Researcher: The target is a sigma-70 family RNA polymerase sigma factor from an unclassified Bradyrhizobium, possibly just one domain of it: MSLNPNDDRKKFATVVAPYLADAHAFARWLTHNRADAEDVVQEACIRAFRALPRFSGPNARAWLLTIVRNTAFTLLRKKRPRLWSALTN

The starting nanobody, numbered sequentially along its chain, is: EVQLVESGGGLVQPGGSLRLSCTASGMISDDDIMGWYRQAPGNQRELAATIDGDDDTKYADSVKGRFTISRDKNTVYLQMNSLKPEDTAVYYCHLLEFLSDYGLRFYWGQGTQVTVSS

Here is the predicted structure of the unmutated complex.
């Protein structure tokens, strides 16, 4: 039985969308690059949306920012090895 | 493919008002989320307001009571009243498009400058 994406879209709008500016700010802080930060936020939001049916709260902001962090580390490890080294040292 | 066209920015005195508009071209769903973000010089982009498919709105604390977001089909508006110098920023229209299943796509406008100065 497939989950209902329309119910999840409303949950996304209520739970995740209010923190998109925080996600952008955090991604920009991590990547130090506007284009990379935009890529991180878009991918993190897709991941968050797919994971949203399993999210029960209460801290949506922290949950989203964890996904952003993990997404950013994946991007930085592949595309920005000098910055990745600075973040991990 | 969607393109966002913003208008309505400009120079205004403190205490003044402006109304921004943003029209989305192309495919549109009532479920899509639209909003306005802003970026002052030397700062990071921050949320000003969002409106979802049920017309439920969210606002940053810094603009609550002064800004009103509304939507008419493909067009989102931001009514900005009681403007302050700290509202000076480039304002970007944002569209979050829901795709089939759990797909998403983000769009940003090119931005419109709002300057609040005496």
């Amino acid at each position: 039985m497939s989950l209902n994406p329309n119910d999840d879209r409303k949950k996304f709008a209520t739970v995740v969308a209010p923190y998109l500016a925080d996600a952008h700010a955090f991604a920009r802080w991590l990547t130090h690059n506007r284009a990379d930060a935009e890529d991180v936020v878009q991918e993190a939001c897709i991941r968050a949306f797919r994971a949203l049916p399993r999210f029960s709260g209460p801290n949506a902001r922290a949950w989203l920012l964890t996904i952003v962090r993990n997404t950013a580390f994946t991007l930085l490890r592949k595309k920005r090895p000098r910055l990745w080294s600075a973040l991990t040292n | 493919e969607v393109q966002l066209v913003e208008s309505g920015g400009g120079l205004v005195q403190p205490g003044g008002s402006l109304r921004l508009s943003c029209t989305a071209s192309g495919m549109i769903s009532d479920d899509d989320i639209m909003g306005w973000y802003r970026q002052a010089p030397g700062n990071q982009r921050e949320l000003a307001a969002t409106i979802d498919g049920d017309d439920d709105t969210k606002y940053a604390d810094s603009v609550k009571g002064r800004f009103t977001i509304s939507r008419d089909k493909n067009t989102v508006y931001l009514q900005m009243n009681s403007l302050k110098p700290e509202d000076t920023a480039v304002y970007y229209c944002h569209l979050l498009e829901f795709l089939s299943d759990y797909g998403l796509r983000f769009y940003w406008g090119q931005g419109t400058q709002v300057t609040v100065s005496s």

Modeller: Every structure and every shift in binding here is a computed prediction, with no measurement to confirm it.

Researcher: The first trial is F106L, in the binder's CDR3. The phenylalanine rests against the target's V41 and C45. How does leucine do?

Modeller: It ranks better than the start and becomes the incumbent, the design to beat. Leucine keeps the contact with V41 and adds a backbone hydrogen bond to the target's Q42. A smaller hydrophobic side chain may let the main chain settle closer to this helix.

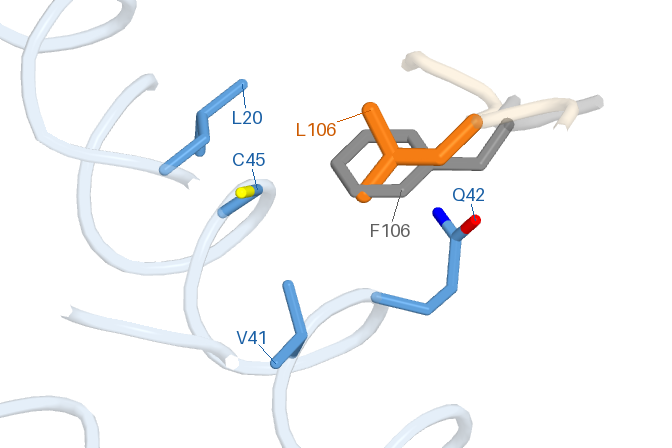
F106L beside target L20, V41, Q42 and C45, with the old side chain gray, the new one orange and the target's residues blue. Only one of the repeated predictions is pictured each time, with dashes for its possible hydrogen bonds; the text follows the consensus of the predictions, so the two can differ.

Researcher: What about L96T, also in CDR3? That leucine lies against the target's F12.

Modeller: The swap outperforms the incumbent in silico and is carried forward. Threonine still touches F12, and binder L106 now reaches the target's C45. Perhaps less bulk here helps the loop seat itself.

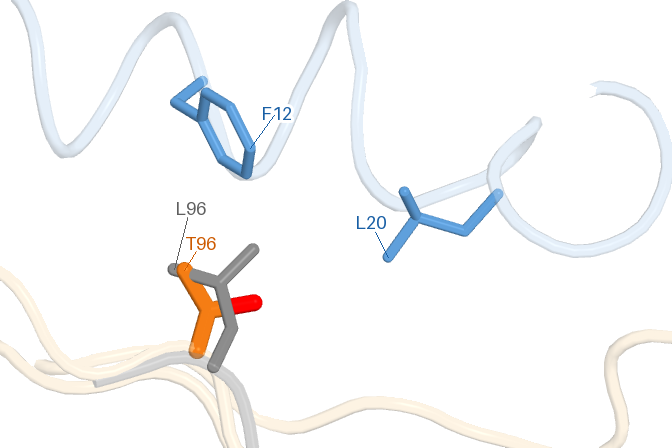
L96T with target F12 and L20.

Researcher: Binder Y102, in CDR3, hydrogen-bonds to the target's D8 and packs against D8, F49 and R50. What happens with Y102G?

Modeller: It ranks about the same, so the incumbent stays. Glycine only grazes F49 and R50. Binder L99 loses its backbone hydrogen bond to target R9, while binder D54 gains a hydrogen bond to target N6. The tyrosine seems to matter less than its contacts suggest.

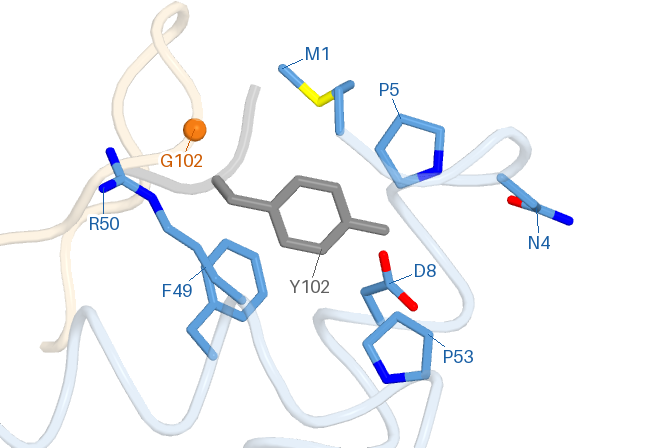
Y102G with target residues including D8, F49 and R50.

Researcher: In CDR2, D56 forms a salt bridge with the target's K10. How does D56T compare?

Modeller: The two rank level, and the swap is not kept. Threonine makes no lasting contact with the target. Binder D52 and D54 also pair with K10, which probably makes this charge expendable.

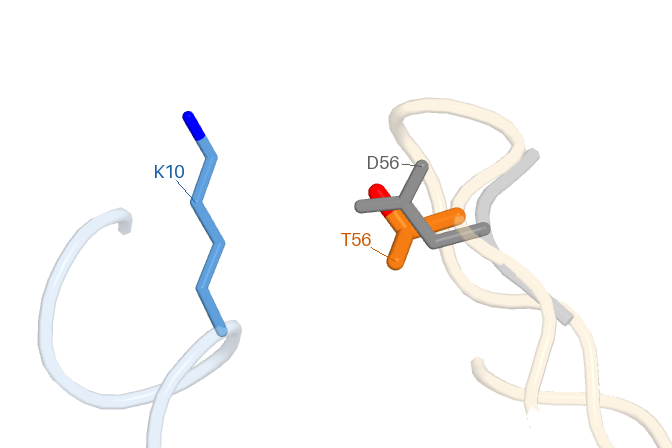
D56T with target K10.

Researcher: Take D31S/D52E/L104Y. D31 in CDR1 forms a salt bridge with target R9. D52 in CDR2 forms one with target K10 and touches A13. L104 in CDR3 packs among target F12, C45, I46 and F49, with a backbone hydrogen bond to Q42.

Modeller: That combination ranks far worse and is dropped. It has no reliable pose from which to read contacts. Tyrosine may be too large for the hydrophobic site around L104, but the changes to the aspartates could also be responsible.

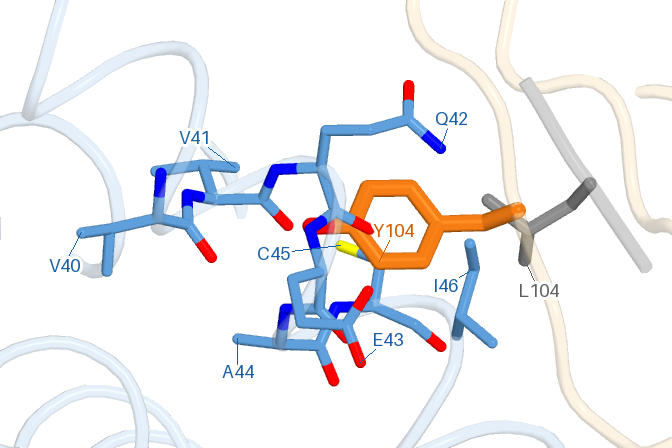
L104Y, with the variant laid onto the earlier design's pose, beside target residues including Q42, C45 and I46.

Researcher: And D31Y alone, replacing the aspartate that pairs with the target's R9?

Modeller: The ranking hardly moves, and the incumbent stands. Tyrosine lies against target N6 and R9, while binder L99 loses its backbone bond to R9. The new packing may compensate for the missing salt bridge.

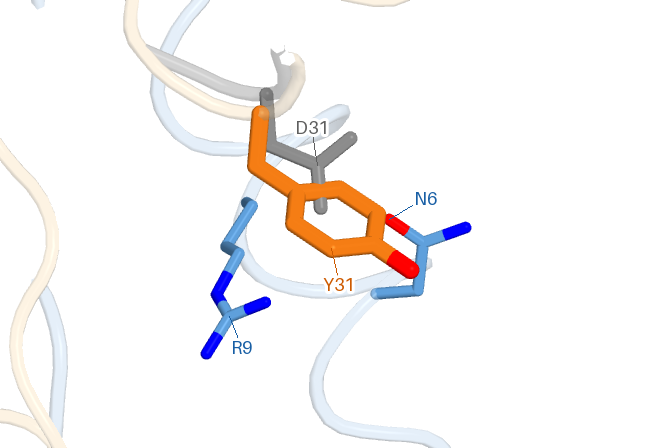
D31Y with target N6 and R9.

Researcher: F98, in CDR3, sits against the target's R9, F12 and F49. What does F98Q do?

Modeller: It underperforms in silico by a wide margin, and the complex can no longer be placed with confidence. Since this is the only swap, the ring looks central to the interface. A flexible, polar amide is probably a poor substitute beside two target phenylalanines.

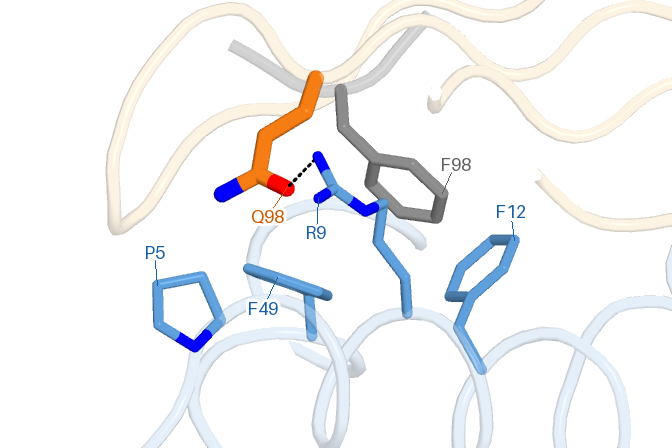
F98Q with target P5, R9, F12 and F49.

Researcher: Next is I33L/T96W/Y102G. I33 in CDR1 touches target F12 and A13, T96 also touches F12, and Y102 contacts target D8, F49 and R50.

Modeller: This ranks far worse, with no dependable pose. Y102G is neutral alone, so suspicion falls on the other swaps. Tryptophan could crowd F12 at a position where shrinking leucine to threonine helps, although I33L cannot be excluded.

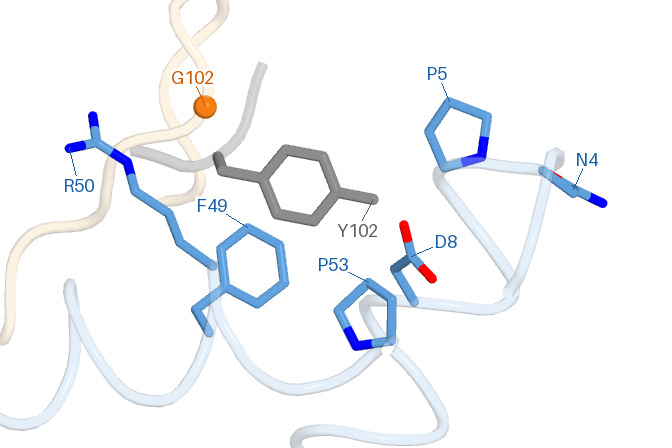
Y102G with nearby target residues, including D8, F49 and R50.

Researcher: D54R reverses the charge of a CDR2 residue that forms a salt bridge with the target's K10. How does it fare?

Modeller: It ranks about even with the incumbent, which remains in place. Arginine finds no steady partner, and binder Y102 picks up a contact with target P5. The arginine can presumably point away from K10 while binder D52 and D56 supply the negative charge.

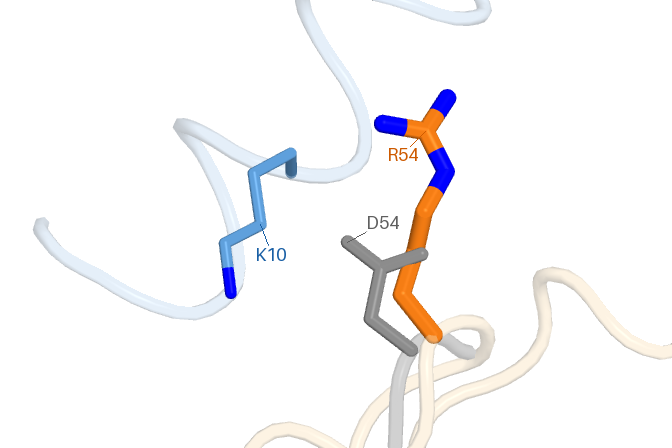
D54R with target K10.

Researcher: What about Y102E, putting an acid where the tyrosine meets target D8, F49 and R50?

Modeller: There is no real change in rank, and it is not adopted. Glutamate merely brushes target I46, F49 and R50, without a salt bridge, and binder L99 loses its bond to target R9. Together with the glycine result, this suggests a permissive position.

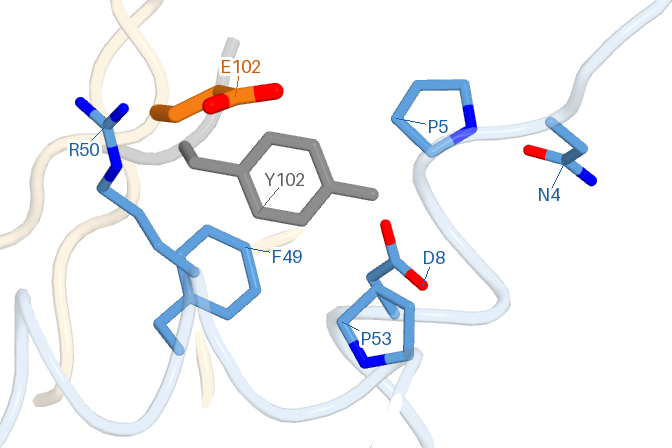
Y102E with target residues including D8, F49 and R50.

Researcher: Consider T96L/Y102R/G103Y, all in CDR3. T96 touches target F12, Y102 meets target D8, F49 and R50, and G103 only skims F49.

Modeller: The variant ranks worse and is set aside. Leucine still touches F12, and the new tyrosine packs against target I46. Arginine packs against R50 and makes a backbone hydrogen bond to it, but brings like charges together. Binder H94 loses its contact with target L20, and binder L99 its bond to R9. Undoing the helpful L96T and adding repulsion are both plausible causes.

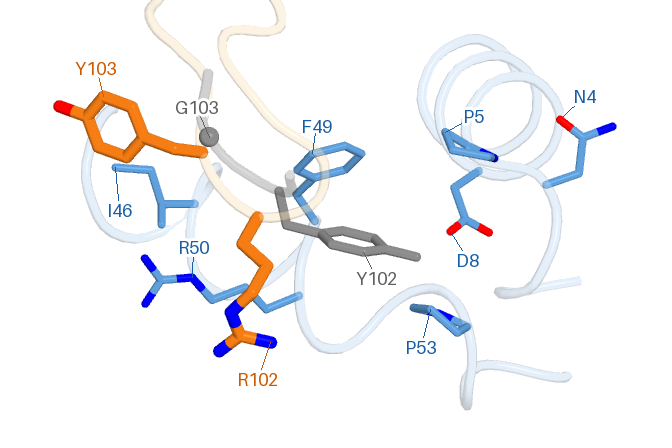
Y102R and G103Y with target residues including D8, I46, F49 and R50.

Researcher: How about I33M/F98Y/Y102E? On the target, I33 contacts F12 and A13, F98 contacts R9, F12 and F49, and Y102 contacts D8, F49 and R50.

Modeller: It ties with the incumbent, roughly, and does not replace it. Methionine keeps its predecessor's contacts and reaches target A17, while tyrosine preserves those of F98. Glutamate packs against target M1, S2 and F49 and forms backbone-mediated hydrogen bonds with S2 and R50, though it lies near the like-charged D8. Binder L99 again loses its bond to R9. Keeping a hydrophobic residue at 33 and a similar ring at 98 probably preserves the core.

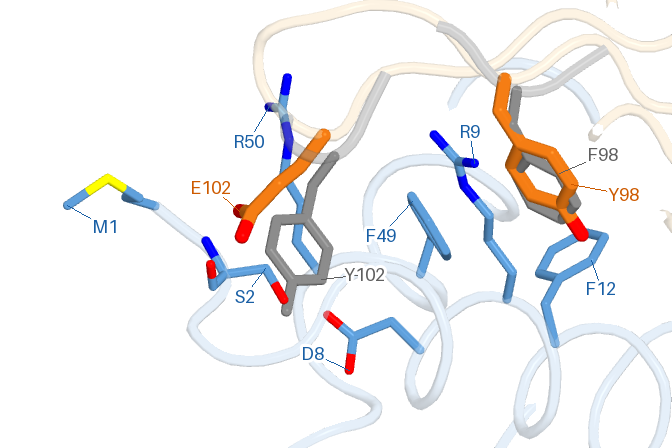
Y102E and F98Y with target M1, S2, D8, R9, F12, F49 and R50.

Researcher: H94, at the base of CDR3, rests on the target's L20. What comes of H94W?

Modeller: Tryptophan underperforms in silico, so histidine stays. The larger ring touches target A17 as well as L20, and the contacts alone don't explain the drop. Its bulk might hold the surfaces slightly apart.

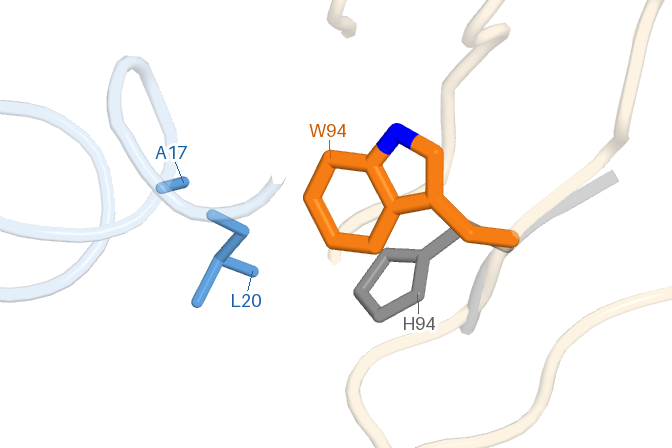
H94W with target A17 and L20.

Researcher: L104 packs among target F12, C45, I46 and F49 and has a backbone hydrogen bond to Q42. How does its isomer do, in L104I?

Modeller: It ranks worse and is discarded. Isoleucine keeps all the same partners and the hydrogen bond, so the contacts give no explanation. Branching next to the backbone may fit this site less comfortably than leucine's shape does.

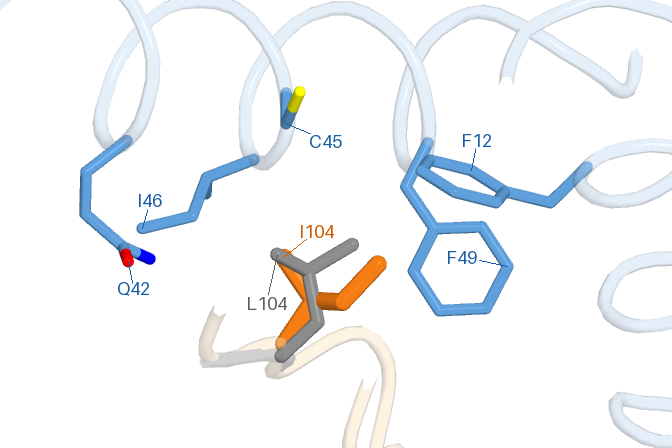
L104I with target F12, Q42, C45, I46 and F49.

Researcher: Now D31Y/F98W/R105N. D31 pairs with target R9, F98 lies against target R9, F12 and F49, and R105 in CDR3 just grazes target Q42.

Modeller: The incumbent holds, as this set ranks worse. Tyrosine makes only glancing contact with R9, and asparagine with Q42. Tryptophan retains the phenylalanine's partners, but binder L99 loses its bond to R9. D31Y is neutral alone, so an oversized ring at 98 is a reasonable suspect, though R105N may contribute.

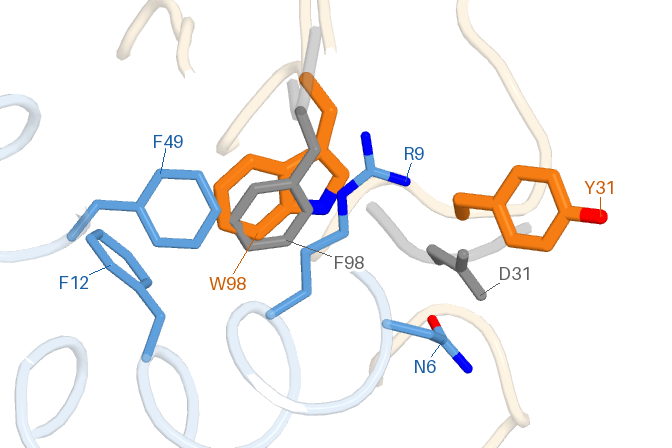
F98W and D31Y with target N6, R9, F12 and F49.

Researcher: L99, in CDR3, contacts the target's R9 through a backbone hydrogen bond. What does L99I change?

Modeller: The rank is essentially unchanged, and leucine stays for now. Isoleucine has no persistent target contact, but binder S100 takes over the backbone bond to R9, and binder D101 touches target P5. The loop apparently adjusts at little cost.

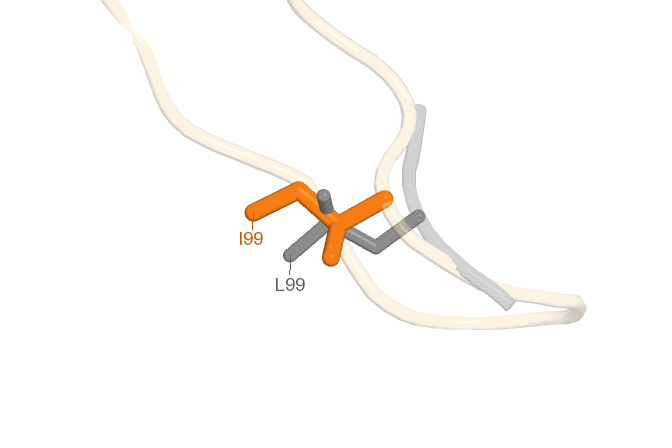
L99I, with no target residue near enough to be drawn.

Researcher: Then I33G/F98W/D101T. I33 rests on target F12 and A13, F98 on target R9, F12 and F49, and D101 in CDR3 lightly touches target P5, R9 and F49.

Modeller: It underperforms heavily in silico. Glycine loses hold of the target, tryptophan keeps the same partners, and threonine skims P5 and F49. Binder T96 also loses F12, L99 its bond to R9, and Y102 its packing on D8, although D54 gains a hydrogen bond to target N6. Disrupted packing around F12 is a likely cause, but no single swap can be blamed.

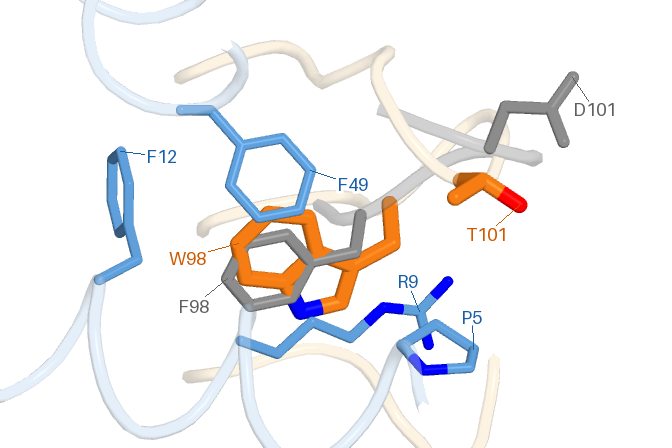
F98W and D101T with target P5, R9, F12 and F49.

Researcher: L106 packs against target V41 and C45 and makes a backbone hydrogen bond to Q42. How does L106P rank?

Modeller: Far worse, and no trustworthy pose emerges. Proline restricts the backbone, lacks an amide hydrogen and has less reach than leucine. It could therefore disturb both the bond to Q42 and the neighboring packing.

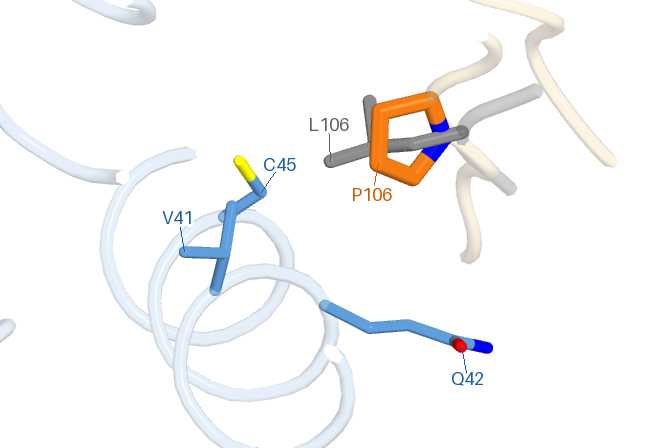
L106P with target V41, Q42 and C45.

Researcher: What about K58I/L99I/G103Y? K58 in CDR2 brushes target A13 and T14, L99 has its backbone bond to target R9, and G103 skims target F49.

Modeller: This outperforms the incumbent in silico and takes its place. I58 lightly touches A13, T14 and P18 on the target, I99 has no steady contact, and Y103 packs against target I46. Binder D101 gains a salt bridge with R9 and packing on P5. Binder Y102 gives up D8 and its packing on F49, but gains a backbone hydrogen bond to target R50. Extra hydrophobic coverage and a shifted loop may explain the gain. The credit can't be assigned, since L99I is neutral alone and G103Y also appears in a combination that ranks worse.

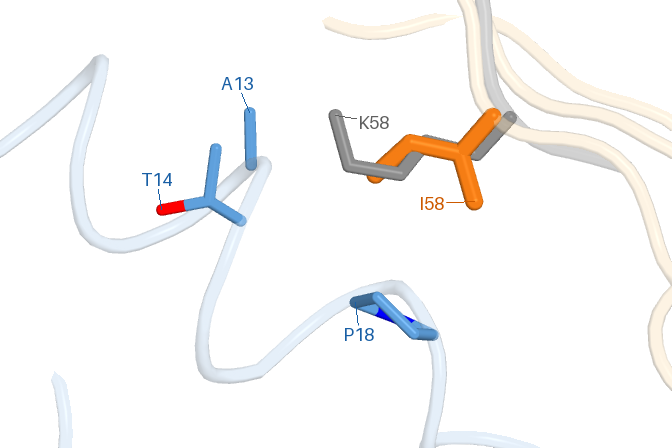
K58I with target A13, T14 and P18.

Researcher: Which design is best overall?

Modeller: That one, carrying K58I/L96T/L99I/G103Y/F106L. It ranks far better than the start, and its predicted interface is confident. Its sequence is: EVQLVESGGGLVQPGGSLRLSCTASGMISDDDIMGWYRQAPGNQRELAATIDGDDDTIYADSVKGRFTISRDKNTVYLQMNSLKPEDTAVYYCHLTEFISDYYLRLYWGQGTQVTVSS

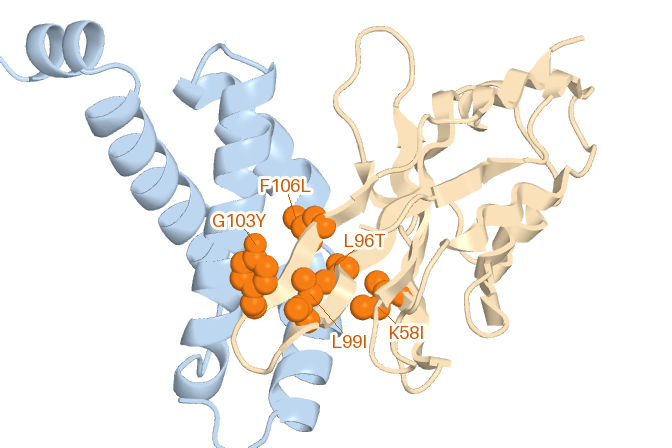
The whole final complex, with the target pale blue, the binder pale orange and the side chains that differ from the start as orange spheres.

Researcher: So what does this target want from a binder?

Modeller: The predictions favor well-fitted hydrophobic side chains over the target's F12, V41, C45, I46 and F49. On the binder, that means phenylalanine at 98, with tyrosine tolerated in one combination, and leucine at 104 and 106, whose backbones also hydrogen-bond to target Q42. Around them, the preference is for a small threonine at 96, histidine at 94, and isoleucine or possibly methionine at 33. Isoleucine at 58 and tyrosine at 103 are favored as part of a set.

Binder aspartates complement the target's R9 and K10, but those at 31, 54 and 56 can each be replaced singly with little predicted effect. Position 102 accepts glycine or glutamate as well as tyrosine.

The predictions argue against glutamine at 98, isoleucine at 104, proline at 106 and tryptophan at 94. With less certainty, because these appear only in combinations, they also disfavor tryptophan at 96 or 98, tyrosine at 104, glycine at 33 and a positive charge next to target R50. In these models, the shape of the core side chains seems to matter more than how many target residues they touch.